Mutating a nanobody against elongation factor 1-beta

The target, elongation factor 1-beta from Hyperthermus butylicus: MARVLVVTTVYPSSPEINLDELVEKIKSKLPSDYEITRYDKVPIAFGLNALKLYVIIPEESEGGTSKLEEILQSVEGVEEIEVEAVHRISEY

The starting nanobody: QLQLVESGGGLVQAGGSMRLSCAASGSISGNAVGWHRQAPGKQRELVAAIFRRLKHYDDSVKGRFTISRDNTKNTVYLQMNSLKVEDTAVYYCARAIDDGSKLEYWGQGTQVTVSS

The site spanned several target strands and adjoining loops. Target F46, on a loop, sat among the nanobody's A32, H36, L46, A49, A96 and L103. The nanobody's CDR2 loop covered target Y11, I44 and L48 and reached the acidic E79, E80 and E82.

Residues are numbered sequentially along each chain, not by an antibody scheme. All structures and binding effects here were computed, not measured, and may be mistaken. Each variant was built on the incumbent, the best design so far, and its mutations were kept only if it displaced that design.

K55→A in CDR2, with D99→G and G100→V in CDR3, was predicted to be harmless. The original residues only grazed the target, K55 at target P15 and L48 and the other two around target I44, so there may have been little to lose. The variant could not be placed reliably, leaving its contacts unknown.

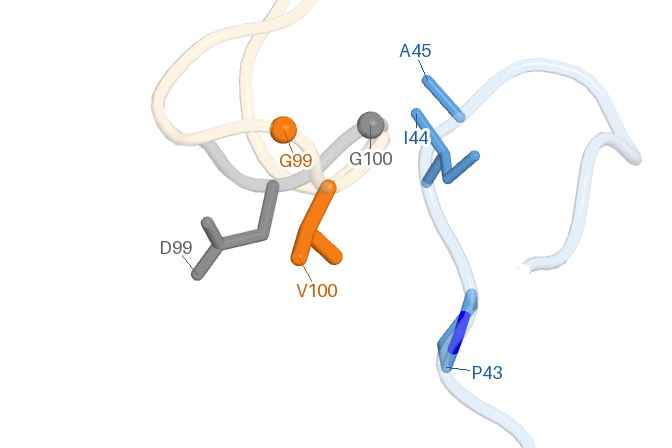
G100→V and D99→G near target P43, I44 and A45, with old side chains gray, new ones orange and target residues blue. Only one of the repeated predictions is pictured each time, with dashes for its possible hydrogen bonds; the discussion ignores those that don't recur across predictions.

With G34→V in CDR1, the nanobody was predicted to bind more weakly. The glycine had lain just within reach of target F46, and the variant had no dependable pose. Since glycine lacks a side chain, a branched valine plausibly took up space that the ring needed.

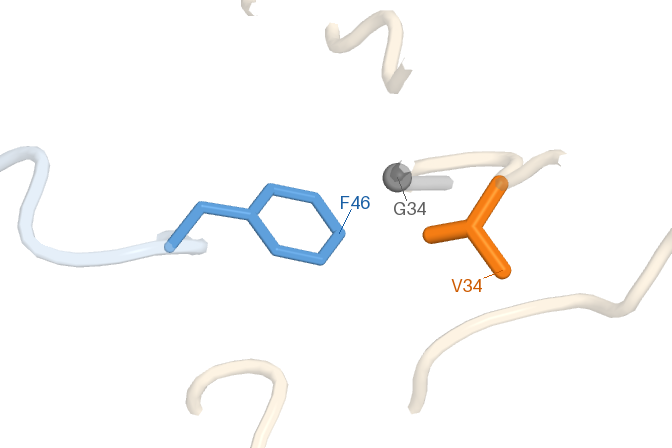
G34→V beside target F46.

Combining R53→N, H56→M and G100→M left predicted binding about the same. N53 exchanged a salt bridge to target E79 for a hydrogen bond, while M56 extended the histidine's packing on target L48 to P15 and F46. M100 only brushed target I44, though neighbouring S101 gained hydrogen bonding to its backbone. These gains may have offset the lost charge pair.

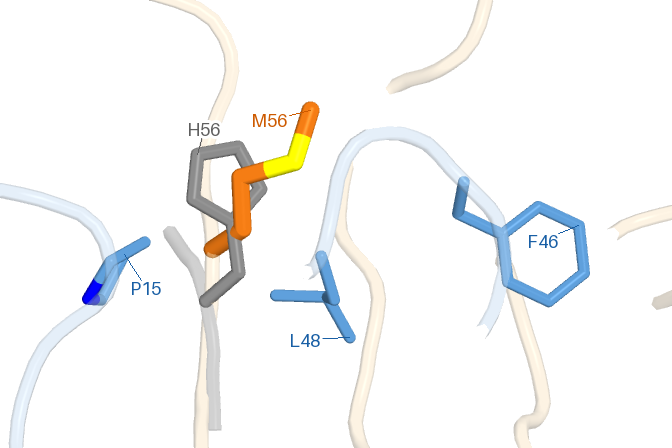
H56→M among target P15, F46 and L48.

V33→Y, F51→H and L103→N, one in each CDR, were together predicted to be harmless. H51 kept the phenylalanine's packing on target Y11 and I44, suggesting that another flat ring could serve there. Y33, like the valine, scarcely met target F46. N103 lost the leucine's contact with that residue, while nanobody A94 gained one.

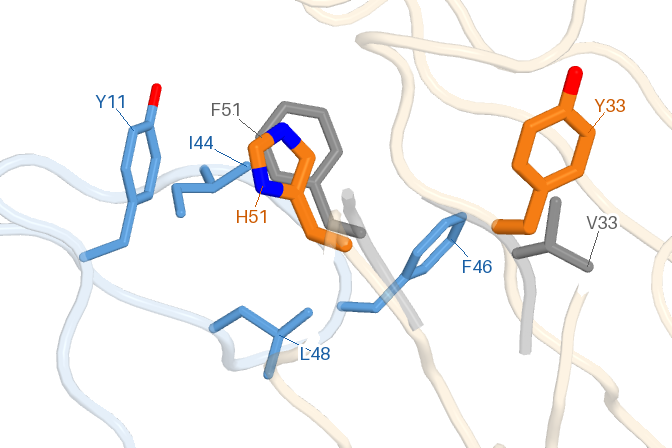
F51→H and V33→Y with target Y11, I44, F46 and L48.

The variant carrying G34→V, R52→Y and L103→F was predicted to bind more weakly. Tyrosine could not replace the salt bridges from R52 to target E80 and E82, and the other mutations added bulk near target F46. No reliable pose emerged, and because G34→V had been unfavorable alone, neither companion could be blamed separately.

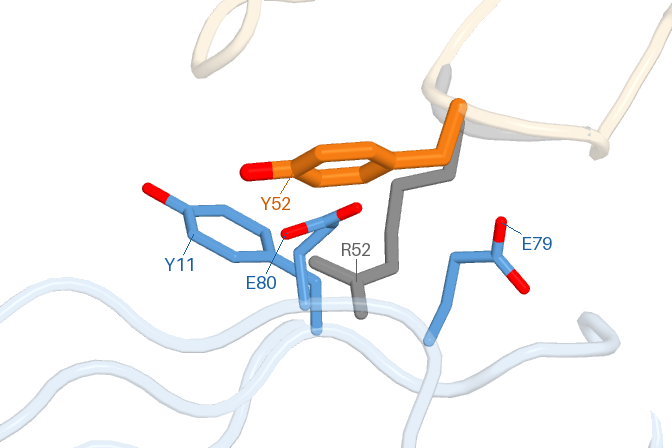
R52→Y near target Y11, E79 and E80, with the old binder laid onto the new pose.

V33→Y and F51→H, this time with H56→L, made little difference to predicted binding. The ring at 51 again lay against target Y11 and I44, and Y33 stayed at the fringe of target F46. L56 packed on target P15, G47 and L48, but as with methionine, broader hydrophobic contact there came with no net advantage.

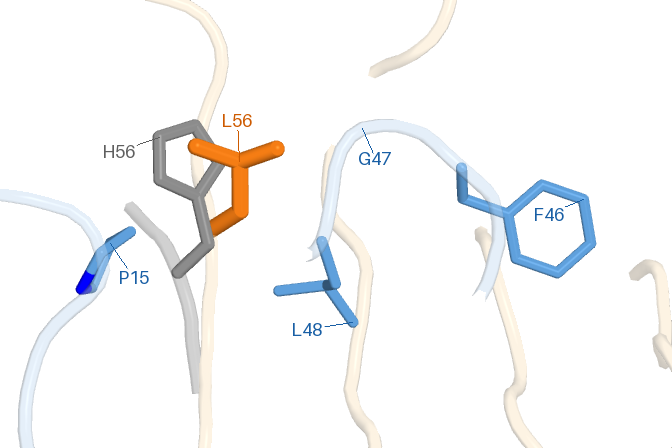
H56→L among target P15, F46, G47 and L48.

The set F51→L, R52→K and G100→L was predicted to be harmful. It removed the ring facing target Y11 and I44 and the arginine that paired with target E80 and E82. Lysine keeps the charge but lacks the broad guanidinium group suited to spanning two carboxylates. Either loss might have mattered, as might the bulk at 100, and the pose was too uncertain to say.

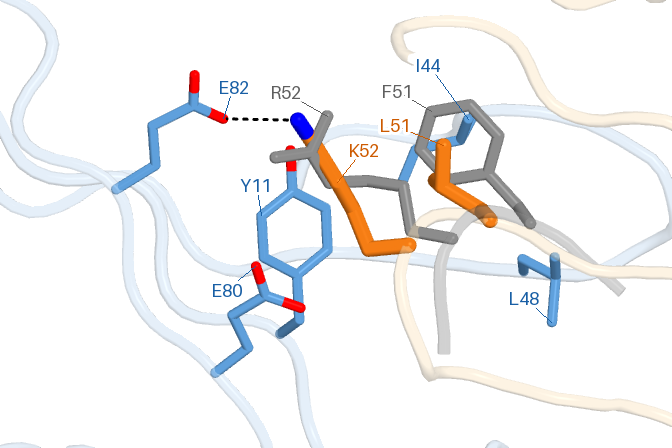
R52→K and F51→L with target Y11, I44, L48, E80 and E82.

With K55→A, D99→G and G100→A, the nanobody was predicted to bind about as tightly as the incumbent, still the starting design. A100 packed on target I44 and A45, which the glycine had only skimmed, and made a backbone hydrogen bond to I44. A55 and G99 stayed peripheral. Nanobody R53 lost its salt bridge to target E79, perhaps cancelling the gain.

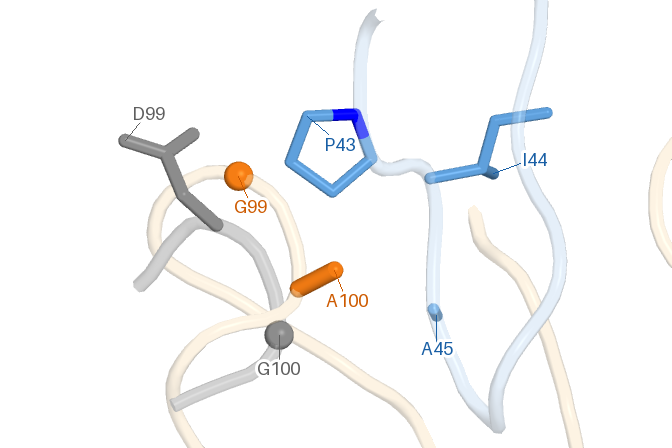
G100→A and D99→G beside target P43, I44 and A45.

S29→I, F51→Y and H56→N gave a variant predicted to bind more tightly, and it became the incumbent. Where the histidine had packed on target L48, N56 also reached P15 and hydrogen-bonded to the backbone of target F46. A small amide suits such an exposed loop backbone, which offered one possible explanation. Y51 preserved the packing on target Y11 and I44, and position 29 made no lasting contact before or after. No mutation could be credited alone.

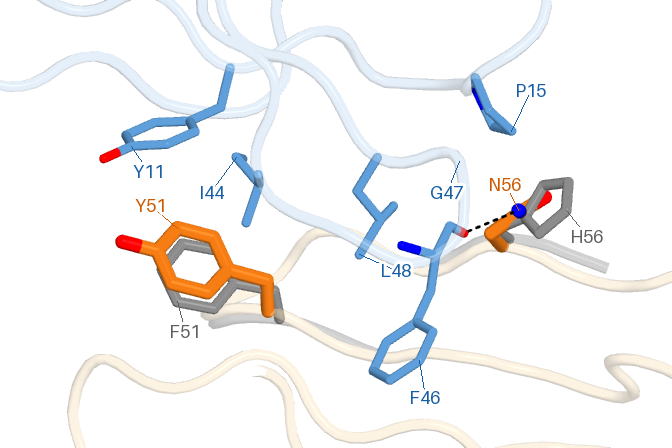
H56→N and F51→Y with target Y11, P15, I44, F46, G47 and L48.

On this new background, I50→V, R53→K and E104→F were predicted to be harmless. Position 50 remained marginal to target L48, and K53 rested against target E79. F104 packed on target F46, which the glutamate had hardly reached, but nanobody A96 lost its contact with that ring, so packing seemed to have been merely redistributed.

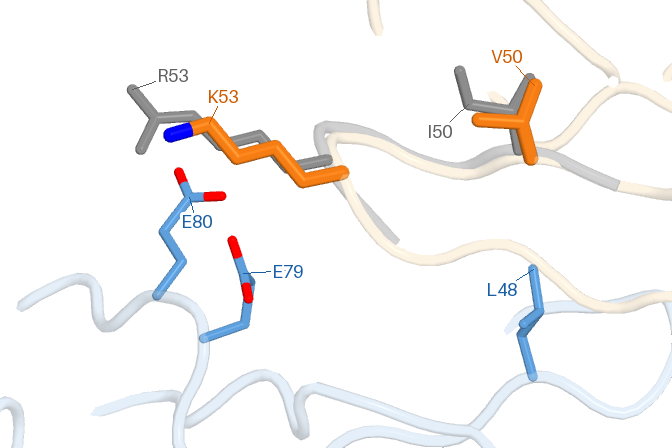
R53→K and I50→V near target L48, E79 and E80.

A32→W, Y51→M and G100→K were predicted to be very harmful. Little A32 in CDR1 had packed directly on target F46, so tryptophan probably crowded the ring out. However, the variant also lost the aromatic side chain facing target Y11 and I44 and added a charge to CDR3. Without a trustworthy pose, the cause stayed open.

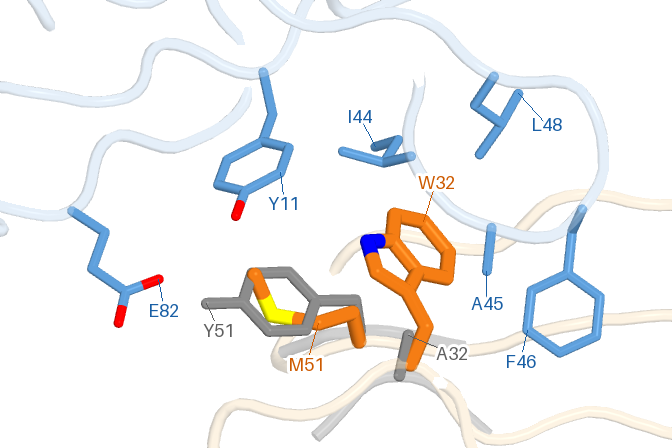
A32→W and Y51→M near target Y11, I44, A45 and F46, with the old binder laid onto the new pose.

The lone reversion Y51→F had no clear effect on predicted binding. Phenylalanine kept the packing on target I44 but not Y11, while nanobody L54 and L103 regained contact with target L48 and F46, respectively. The tyrosine hydroxyl therefore seemed unlikely to explain the earlier gain. The incumbent retained Y51.

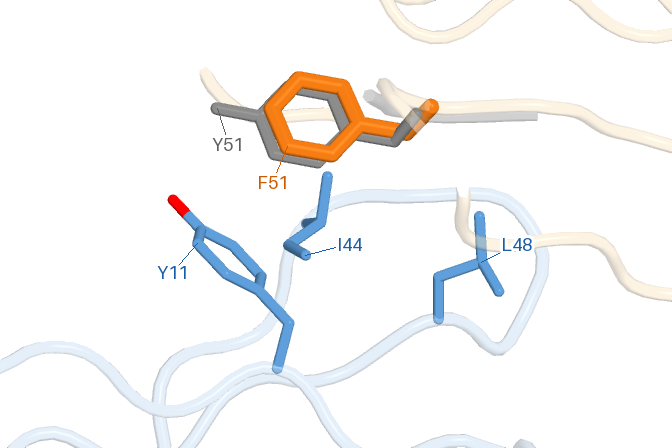
Y51→F with target Y11, I44 and L48.

After K55→T, D98→P and E104→P, the nanobody was predicted to bind more tightly, and all three were carried forward. Two acidic CDR3 residues with little or no contact became prolines that packed, P98 on target I44 and P104 on target F46. Nanobody A94 also closed on F46, whereas T55 stayed as peripheral as the lysine. Proline offers a nonpolar ring and restrains a loop, and shedding negative charge may suit an acidic site, but these effects were not separated.

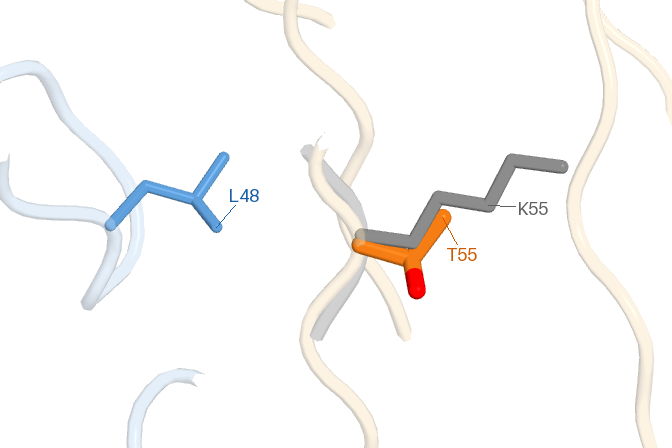
K55→T beside target L48.

G34→I was predicted to make the nanobody bind far more weakly. The glycine had still only bordered target F46, and the variant found no convincing placement. Together with the valine result, this suggested that position 34 mattered for the room it left, something its slight contact did not reveal.

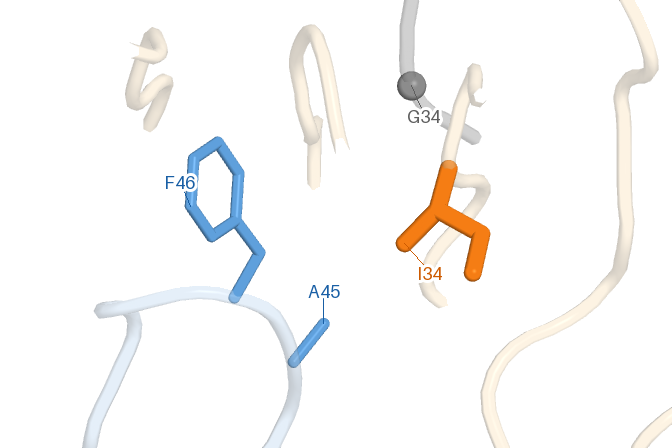
G34→I near target A45 and F46.

Tried again on the proline-bearing incumbent, Y51→F was predicted to be harmless. Both rings packed on target Y11 and I44, so the hydroxyl again looked dispensable. Elsewhere, nanobody R53 lost its salt bridge to target E79, and an unfavorable approach between nanobody D59 and target E16 disappeared. Y51 stayed.

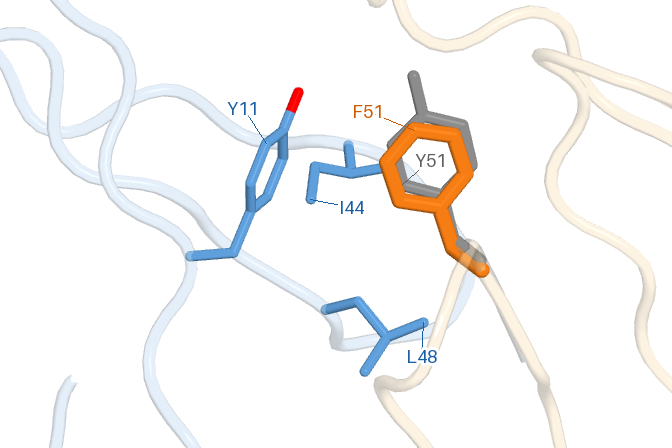
Y51→F against target Y11, I44 and L48.

The single mutation R52→N was predicted to be severely harmful. The arginine had packed on target Y11 and E80 and formed salt bridges with E80 and E82. A short, neutral asparagine could presumably supply neither the reach nor the charge, and no credible pose was found. Here the loss could be assigned to position 52 alone.

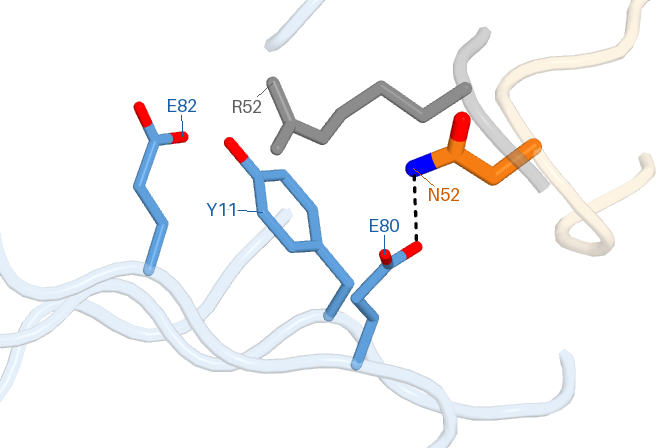
R52→N facing target Y11, E80 and E82.

I50→V, R53→H and N56→K yielded a variant predicted to bind much like the incumbent. H53 gave up the salt bridge and hydrogen bond to target E79. K56 kept the packing on target P15 and L48 but lost the bond to the F46 backbone, and V50 remained marginal. Those polar contacts thus appeared replaceable, although new packing of nanobody L54 on target P12, S14 and P15 may have compensated.

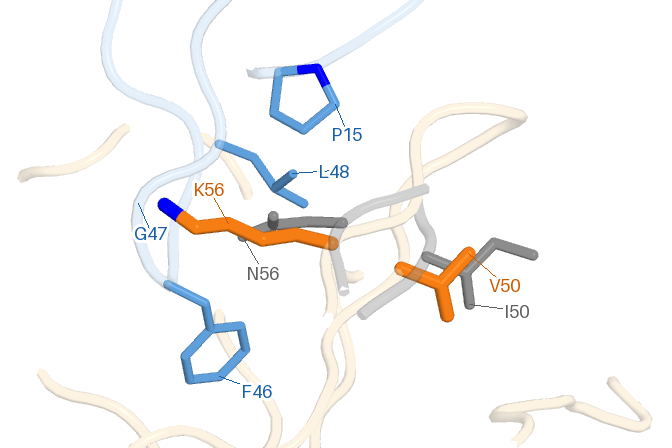
N56→K and I50→V with target P15, F46, G47 and L48.

On its own, V33→Y in CDR1 was predicted to be helpful, and the variant became the incumbent. Its direct contacts did not explain why, since tyrosine, like valine, only grazed target F46. Nanobody G100 gained a backbone hydrogen bond to target P43 while P98 left target I44, hinting at an indirect adjustment of CDR3. The same mutation had appeared in two neutral combinations, so its benefit may have depended on context.

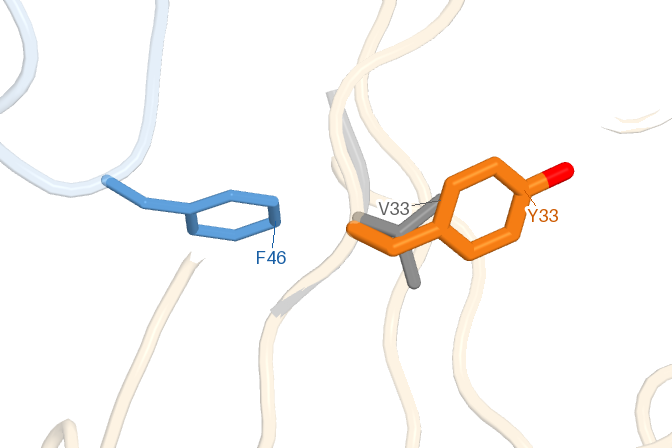
V33→Y near target F46.

That variant was the best overall, carrying S29→I, V33→Y, F51→Y, K55→T, H56→N, D98→P and E104→P. It was predicted to bind far more tightly than the start, with moderate confidence in the modelled interface.

Its sequence: QLQLVESGGGLVQAGGSMRLSCAASGSIIGNAYGWHRQAPGKQRELVAAIYRRLTNYDDSVKGRFTISRDNTKNTVYLQMNSLKVEDTAVYYCARAIPDGSKLPYWGQGTQVTVSS

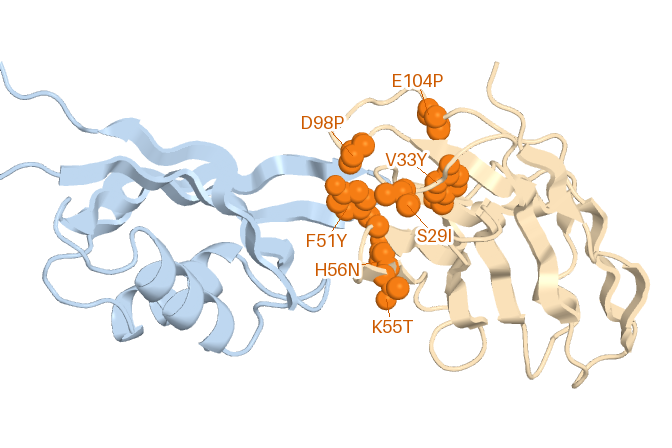
The whole final complex, with the target pale blue, the nanobody pale orange and side chains that differ from the start as orange spheres.

The predictions favored a binder that surrounded target F46 without crowding it. Nanobody A32, A49, A94 and A96 lined that pocket along with H36, L46 and P104, and glycine was preferred at 34. They also favored arginine at 52, paired with target E80 and E82, and a ring at 51 against target Y11 and I44, where phenylalanine, tyrosine and histidine were all tolerated.

Around this core, the preferred design had tyrosine at 33, prolines in place of the acids at 98 and 104, and the backbone of G100 bonded to target P43 and I44. Nanobody positions 53 and 56 accepted varied side chains, and extra contacts did not by themselves mean tighter predicted binding. The changes the predictions argued against were branched side chains at 34, loss of the arginine at 52 and, less certainly because they were tried only in combinations, a bulky residue at 32 or a nonaromatic one at 51.